# Design review: a minibinder for a Streptococcus GNAT family acetyltransferase

The target is a GNAT family acetyltransferase from Streptococcus.

Target sequence: MLISNGDMEKRPVRLLSKEYKKVKKLYESAFPAYERLPYLPLVLLATRKNTHFDAYYDGDTFCGFTYSVMSKEAVYILFLAVNDVHRGKGYGSAILEDFKERAGQRALVLTIEPLESDAKNYDERLKRLTFYERNGFKATPYTYHEGKEYYTVLATHDHLDEKELETLFKRAICYMVPVKLTK

Starting binder sequence: MKKSEVKLLFPPVAINRNDKLVIAEFIEEYKKDGKTEKFFYIYIKQGKSEKLVKVPLEEAEDFLFKVLNN

Predicted structure:
Amino acid sequence: MLISNGDMEKRPVRLLSKEYKKVKKLYESAFPAYERLPYLPLVLLATRKNTHFDAYYDGDTFCGFTYSVMSKEAVYILFLAVNDVHRGKGYGSAILEDFKERAGQRALVLTIEPLESDAKNYDERLKRLTFYERNGFKATPYTYHEGKEYYTVLATHDHLDEKELETLFKRAICYMVPVKLTK
Amino acid sequence: MKKSEVKLLFPPVAINRNDKLVIAEFIEEYKKDGKTEKFFYIYIKQGKSEKLVKVPLEEAEDFLFKVLNN
């Protein structure tokens, strides 16, 4: 029997599962309200094919979670959070290695708050960007707009079709809020 | 005068548990004053009993847990 990526087990986050409350707590602490979508719709939407809402465990230890949507050409990681108690233990990188293995030839794609010198949370933004760059992500020319919020798009591949990427972003949240890509 | 319009935000989600069929529809209503409201229509079938309940987004979690655990 092969153990999946890194030593960590994945367990789906489902309504009425043990993971539901654990992941909800981390989600609400890890992401400010302006970045969050309503939790119950996310859990319900994760029953779709190609959508994965996973809690990660190292043995019995809850390490973090991801929410991702896969297409033919890309894997969009909508949310990734590591439990604060376990930061600095390489769990974030281990989770990204799991995605690289599952993605195959597909690009990994995600969004982060842009690195802006006047941001109140500049240091957190820089740490996040540095983390993804160390894990093979590079900035793309795209800006992701979600309502009034905007984010830098990072990817592991140099070429991404803008129309296909925009469709993936919109489908990932099932058009719950307006989404647009710009350059 | 134009009536309110509603939009199903994602395909209905069906949950079967404890001899109940529960179908959740996530809805956005566009009201005439330009405001929007997000809520669920939750259909519940158990045996011959059927009902459809409109549940505000902020109440839907507790409602669904209660229905699915009874």

All structures and binding outcomes here are computed, not measured.

## A to T at position 24, K to D at position 48

With these substitutions, the predicted verdict is improved binding over the starting design. Binder position 24, on strand 3, only grazes target L44 as either alanine or threonine, and loop position 48 has no stable target contact before or after. The contacts do not explain the gain. Both substitutions carry forward into the baseline, the best design so far.

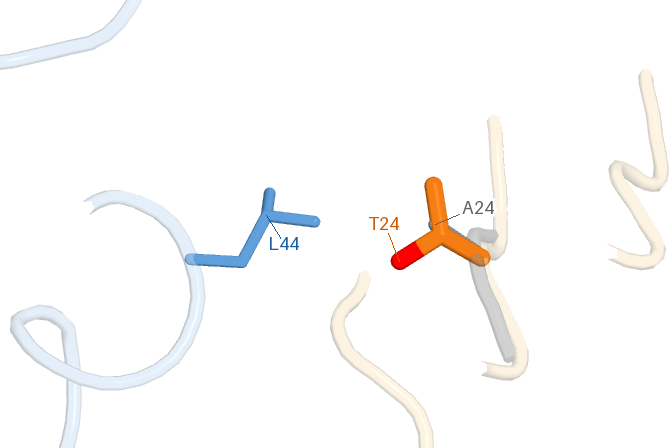
A to T at position 24 beside target L44, with the old side chain gray, the new one orange and the target blue. Dashes in these pictures mark polar contacts in a single prediction; some don't hold up in repeat predictions, and the text doesn't count them.

## A to Y at position 60, E to L at position 61

Against the baseline, this mutant's predicted binding is far worse. On the binder's helix, E61 lies against target Y20, hydrogen-bonds to it and forms a salt bridge with target K24. Leucine can form neither polar bond, and tyrosine adds bulk where binder A60 just reaches target L40. Either could be responsible, but the mutant has no reliable modelled placement to inspect.

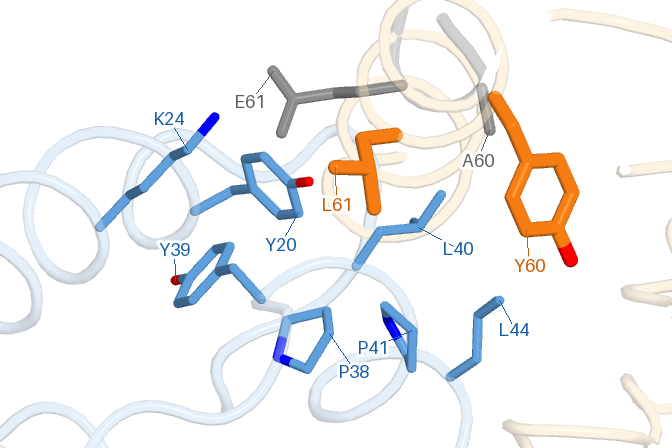
E to L at position 61 and A to Y at position 60, overlaid on the baseline pose near target Y20, K24 and L40.

## F to L at position 10, A to R at position 60

Swapped into the baseline, this pair is predicted to impair binding severely. The binder's loop residue F10 rests on target P41, L44, L45 and C174. Leucine keeps that position nonpolar, while arginine brings a long, charged side chain near target L40. The mutant's pose is uncertain, and this result alone cannot separate the two effects.

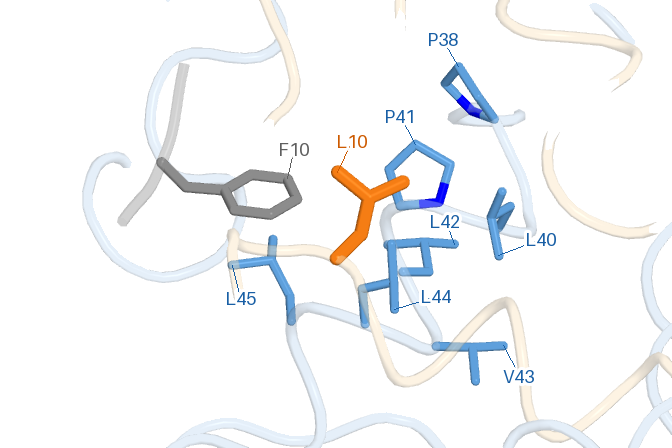
F to L at position 10, overlaid on the baseline pose near target P41, L44 and L45.

## F to L at position 10, A to E at position 14

Predicted binding by this mutant surpasses that of the baseline. Binder L10 keeps target P41, L45 and C174, gives up L44 and picks up M176. Nearby, binder L9 gains a backbone-to-backbone hydrogen bond with target Y175, and binder P11 settles against target C174. Position 14, on strand 2, makes no lasting contact in either form.

The smaller leucine may let the loop fit more closely, though a contribution from E14 cannot be excluded. Since the previous mutant also contains L10, R60 is the likelier cause of that loss. L10 and E14 join the baseline.

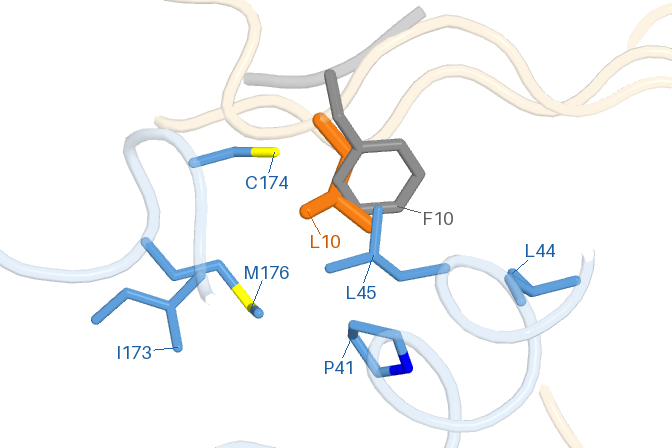
F to L at position 10 among target P41, L44, L45, I173, C174 and M176.

## F to Y at position 40, N to L at position 69

The call for this pair is that predicted binding is sharply down. Binder F40, on strand 4, sits against target L40, P41 and L44, whereas binder N69 only brushes target L16. The mutant cannot be placed with confidence, but a hydroxyl on that nonpolar patch is a plausible cost.

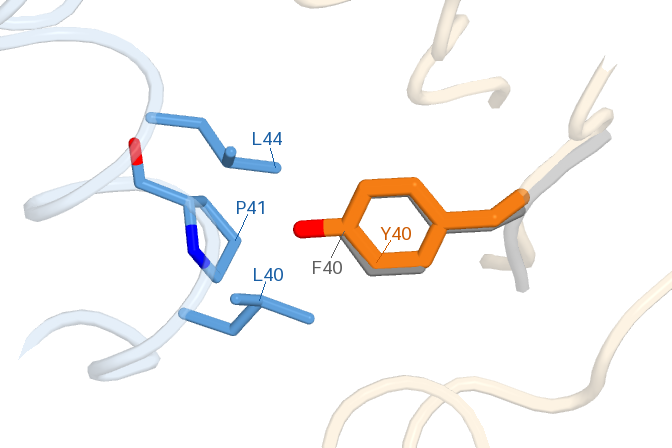
F to Y at position 40 with target L40, P41 and L44.

## K to H at position 31, F to Y at position 40

With these substitutions, affinity is expected to fall steeply. Binder K31 has no persistent target contact, and again no dependable pose emerges. Tyrosine at position 40 is shared with the previous mutant, which strengthens the suspicion against it.

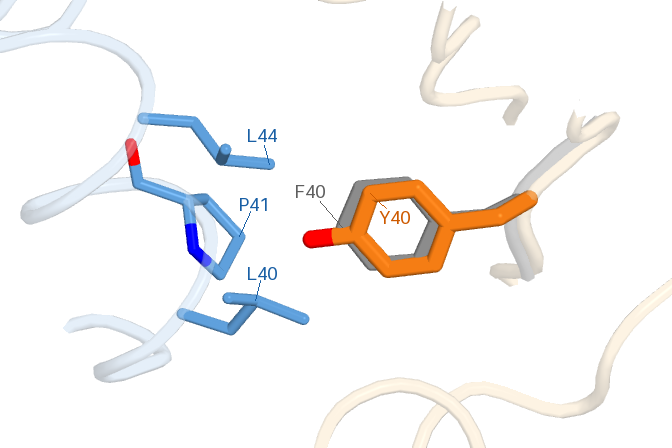
F to Y at position 40 beside target L40, P41 and L44.

## E to L at position 28, K to Q at position 38

If this pair is introduced, the computed verdict is a large impairment. Neither original residue engages the target steadily. In the mutant, binder L28 still does not, and Q38 only skims target P38. Elsewhere, however, binder L9 loses its backbone hydrogen bond and packing with target Y175. Changes on strands 3 and 4 may therefore disturb the loop indirectly.

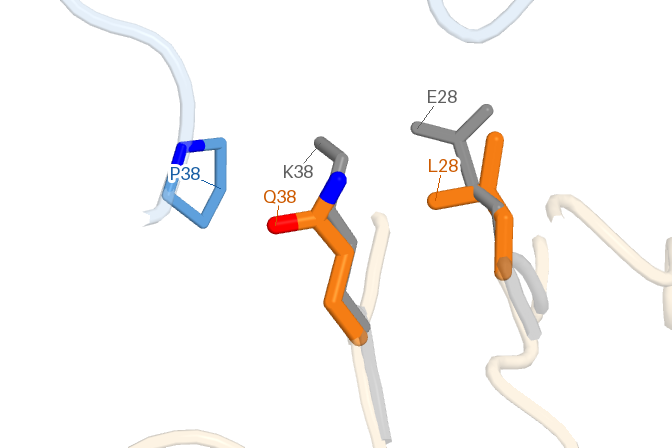
K to Q at position 38 and E to L at position 28, with target P38.

## R to N at position 17, K to S at position 35

Compared with the baseline, this mutant is predicted to bind far more weakly. Binder R17 leans on target L16, which the shorter asparagine hardly reaches. Position 35 has no steady contact either way, but binder L9 stops packing against target Y175. The reduced packing at both sites may account for the decline.

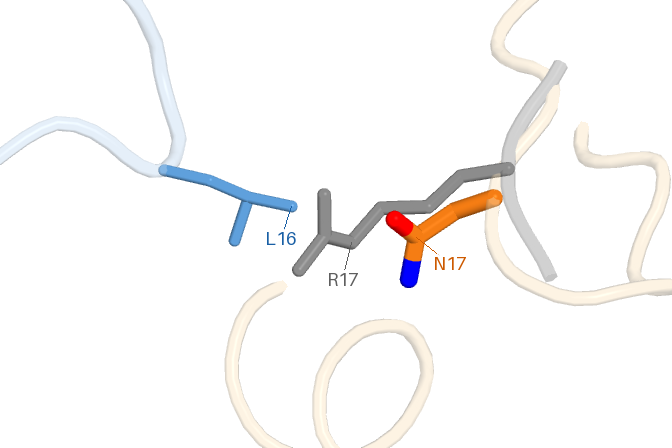
R to N at position 17 beside target L16.

## L to D at position 10, E to Q at position 61

Placed in the baseline, these substitutions greatly weaken modelled binding. Aspartate puts a charge where binder L10 meets the nonpolar target residues P41, L45, C174 and M176. Glutamine can still hydrogen-bond but cannot form the salt bridge with target K24. Both explanations are inferences, as no reliable pose is available.

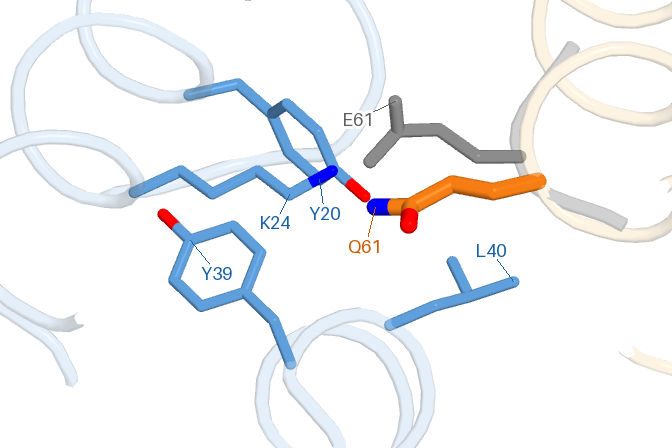
E to Q at position 61, overlaid on the baseline pose near target Y20 and K24.

## D to G at position 19, F to Y at position 40

This mutant's predicted binding trails the baseline's by a wide margin. Loop position 19 has no stable target contact in either form, and binder Y40 retains target L40, P41 and L44, so the contacts alone do not explain the drop. Yet tyrosine here fares badly with three different partners, suggesting that its hydroxyl is costly to bury.

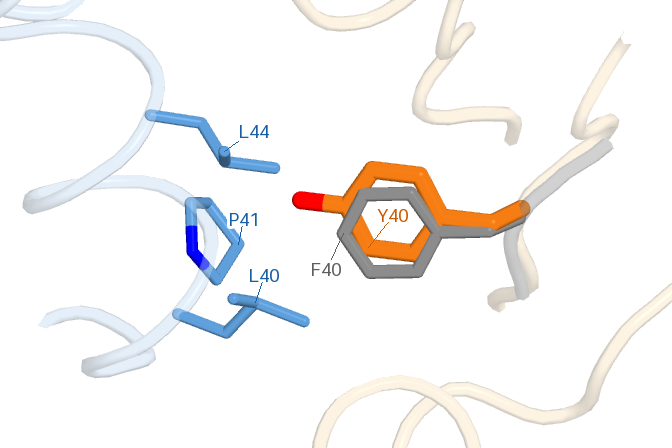
F to Y at position 40, shown with target L40, P41 and L44.

## L to M at position 57, E to D at position 61

Here the call is a steep drop in predicted binding. Binder L57 nestles against target P38 and P41, where the more flexible methionine may fit less well. Aspartate keeps the charge of binder E61 but has less reach toward target Y20 and K24. With the mutant's placement uncertain, the cause stays open.

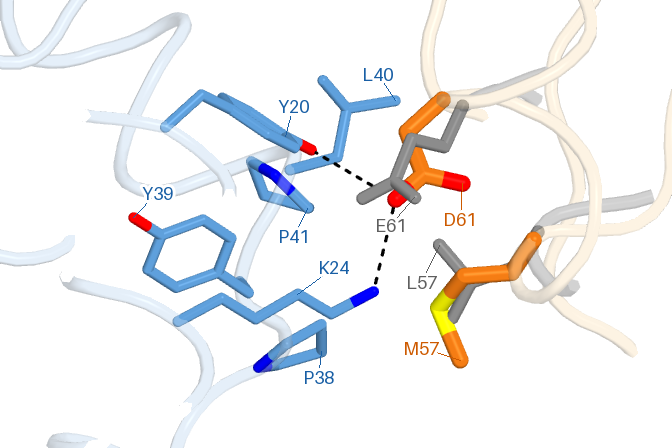
E to D at position 61 and L to M at position 57, with target Y20, K24, P38 and P41.

## F to Y at position 26, E to D at position 61

Given these substitutions, affinity is predicted to decrease greatly. Binder D61 preserves the interactions with target Y20 and K24, so aspartate can reach them. On strand 3, binder F26 contacts target P41 and M176, but Y26 keeps only P41. Binder L9 also loses its hydrogen bond and packing with target Y175. Either the added hydroxyl or the shorter acid could shift the binder away from that target loop.

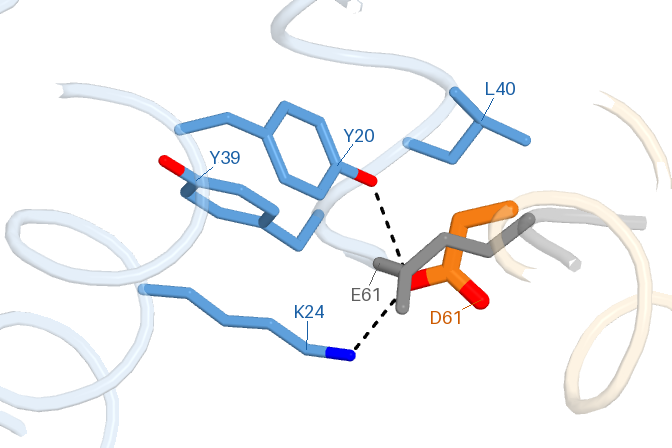
E to D at position 61 with target Y20, K24, Y39 and L40.

## L to Q at position 10, F to Y at position 65

With this pair, the predicted verdict is severe impairment. Binder F65 covers target L15, L16 and Y20, while binder L10 occupies the patch around target L45 and C174. Both substitutions add polarity at largely nonpolar contacts, a plausible penalty, although the mutant yields no trustworthy pose.

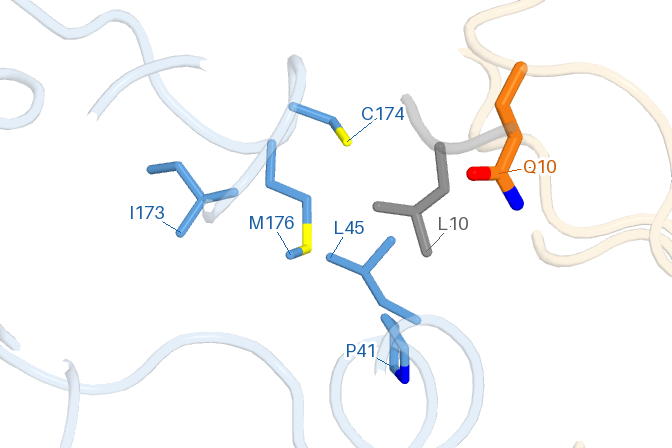
L to Q at position 10, overlaid on the baseline pose near target P41, L45, C174 and M176.

## K to R at position 7, V to S at position 13

Set against the baseline, this mutant's computed binding is much worse. Binder K7 lies along target Y175, and binder V13 against target L44. Arginine keeps the charge but changes the shape, while serine gives up nonpolar surface. Either might matter, and the bound arrangement is too uncertain to tell.

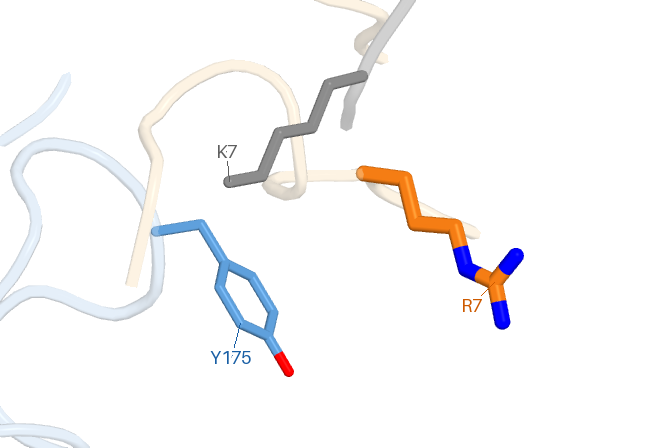
K to R at position 7, overlaid on the baseline pose beside target Y175.

## V to N at position 13, F to L at position 26

Introduced into the baseline, this pair is predicted to impair binding heavily. Binder N13 keeps the packing against target L44 and adds hydrogen bonds to its backbone and to target T47. However, binder L26 retains target P41 without M176, and binder L9 loses its hydrogen bond and packing with target Y175. The new polar bonds apparently do not compensate.

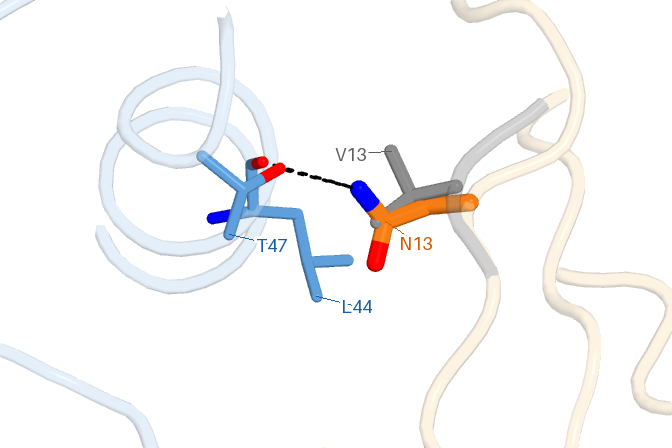
V to N at position 13 with target L44 and T47.

## The resulting design

The best design overall carries A to T at position 24, K to D at position 48, F to L at position 10 and A to E at position 14. Its predicted binding is far better than the starting design's, and its interface is modelled with confidence.

Final binder sequence: MKKSEVKLLLPPVEINRNDKLVITEFIEEYKKDGKTEKFFYIYIKQGDSEKLVKVPLEEAEDFLFKVLNN

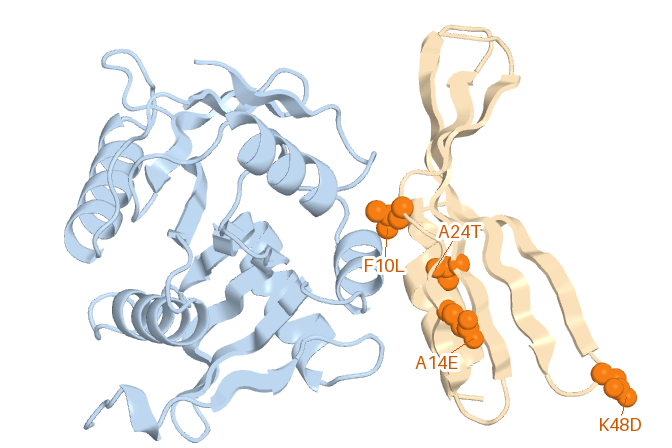
The final complex, with the target pale blue, the binder pale orange and side chains that differ from the start as orange spheres.

## What this target wants from a binder

The predictions favor nonpolar coverage of target P38, L40, P41, L44 and L45, supplied by binder L10, V13, F26, F40, L57 and L64. Around target L15 and L16, binder F65, L68 and the long R17 side chain extend the packing. Glutamate remains the preferred residue at binder position 61, facing target Y20 and K24.

They also favor a close fit to the target loop from C174 to M176, through binder K7, L9, L10, P11 and F26. Contact between binder L9 and target Y175 deserves checking even after distant substitutions, since it erodes in several mutants with much weaker predicted binding.

The predictions argue against tyrosine at binder position 40, polar residues at 10 and 13, bulky residues at 60, a short side chain at 17, and replacement of F26, E61 or F65. Every mutant pairs two substitutions, so these preferences are inferences, firmest where a result recurs with different partners, as at positions 40 and 61.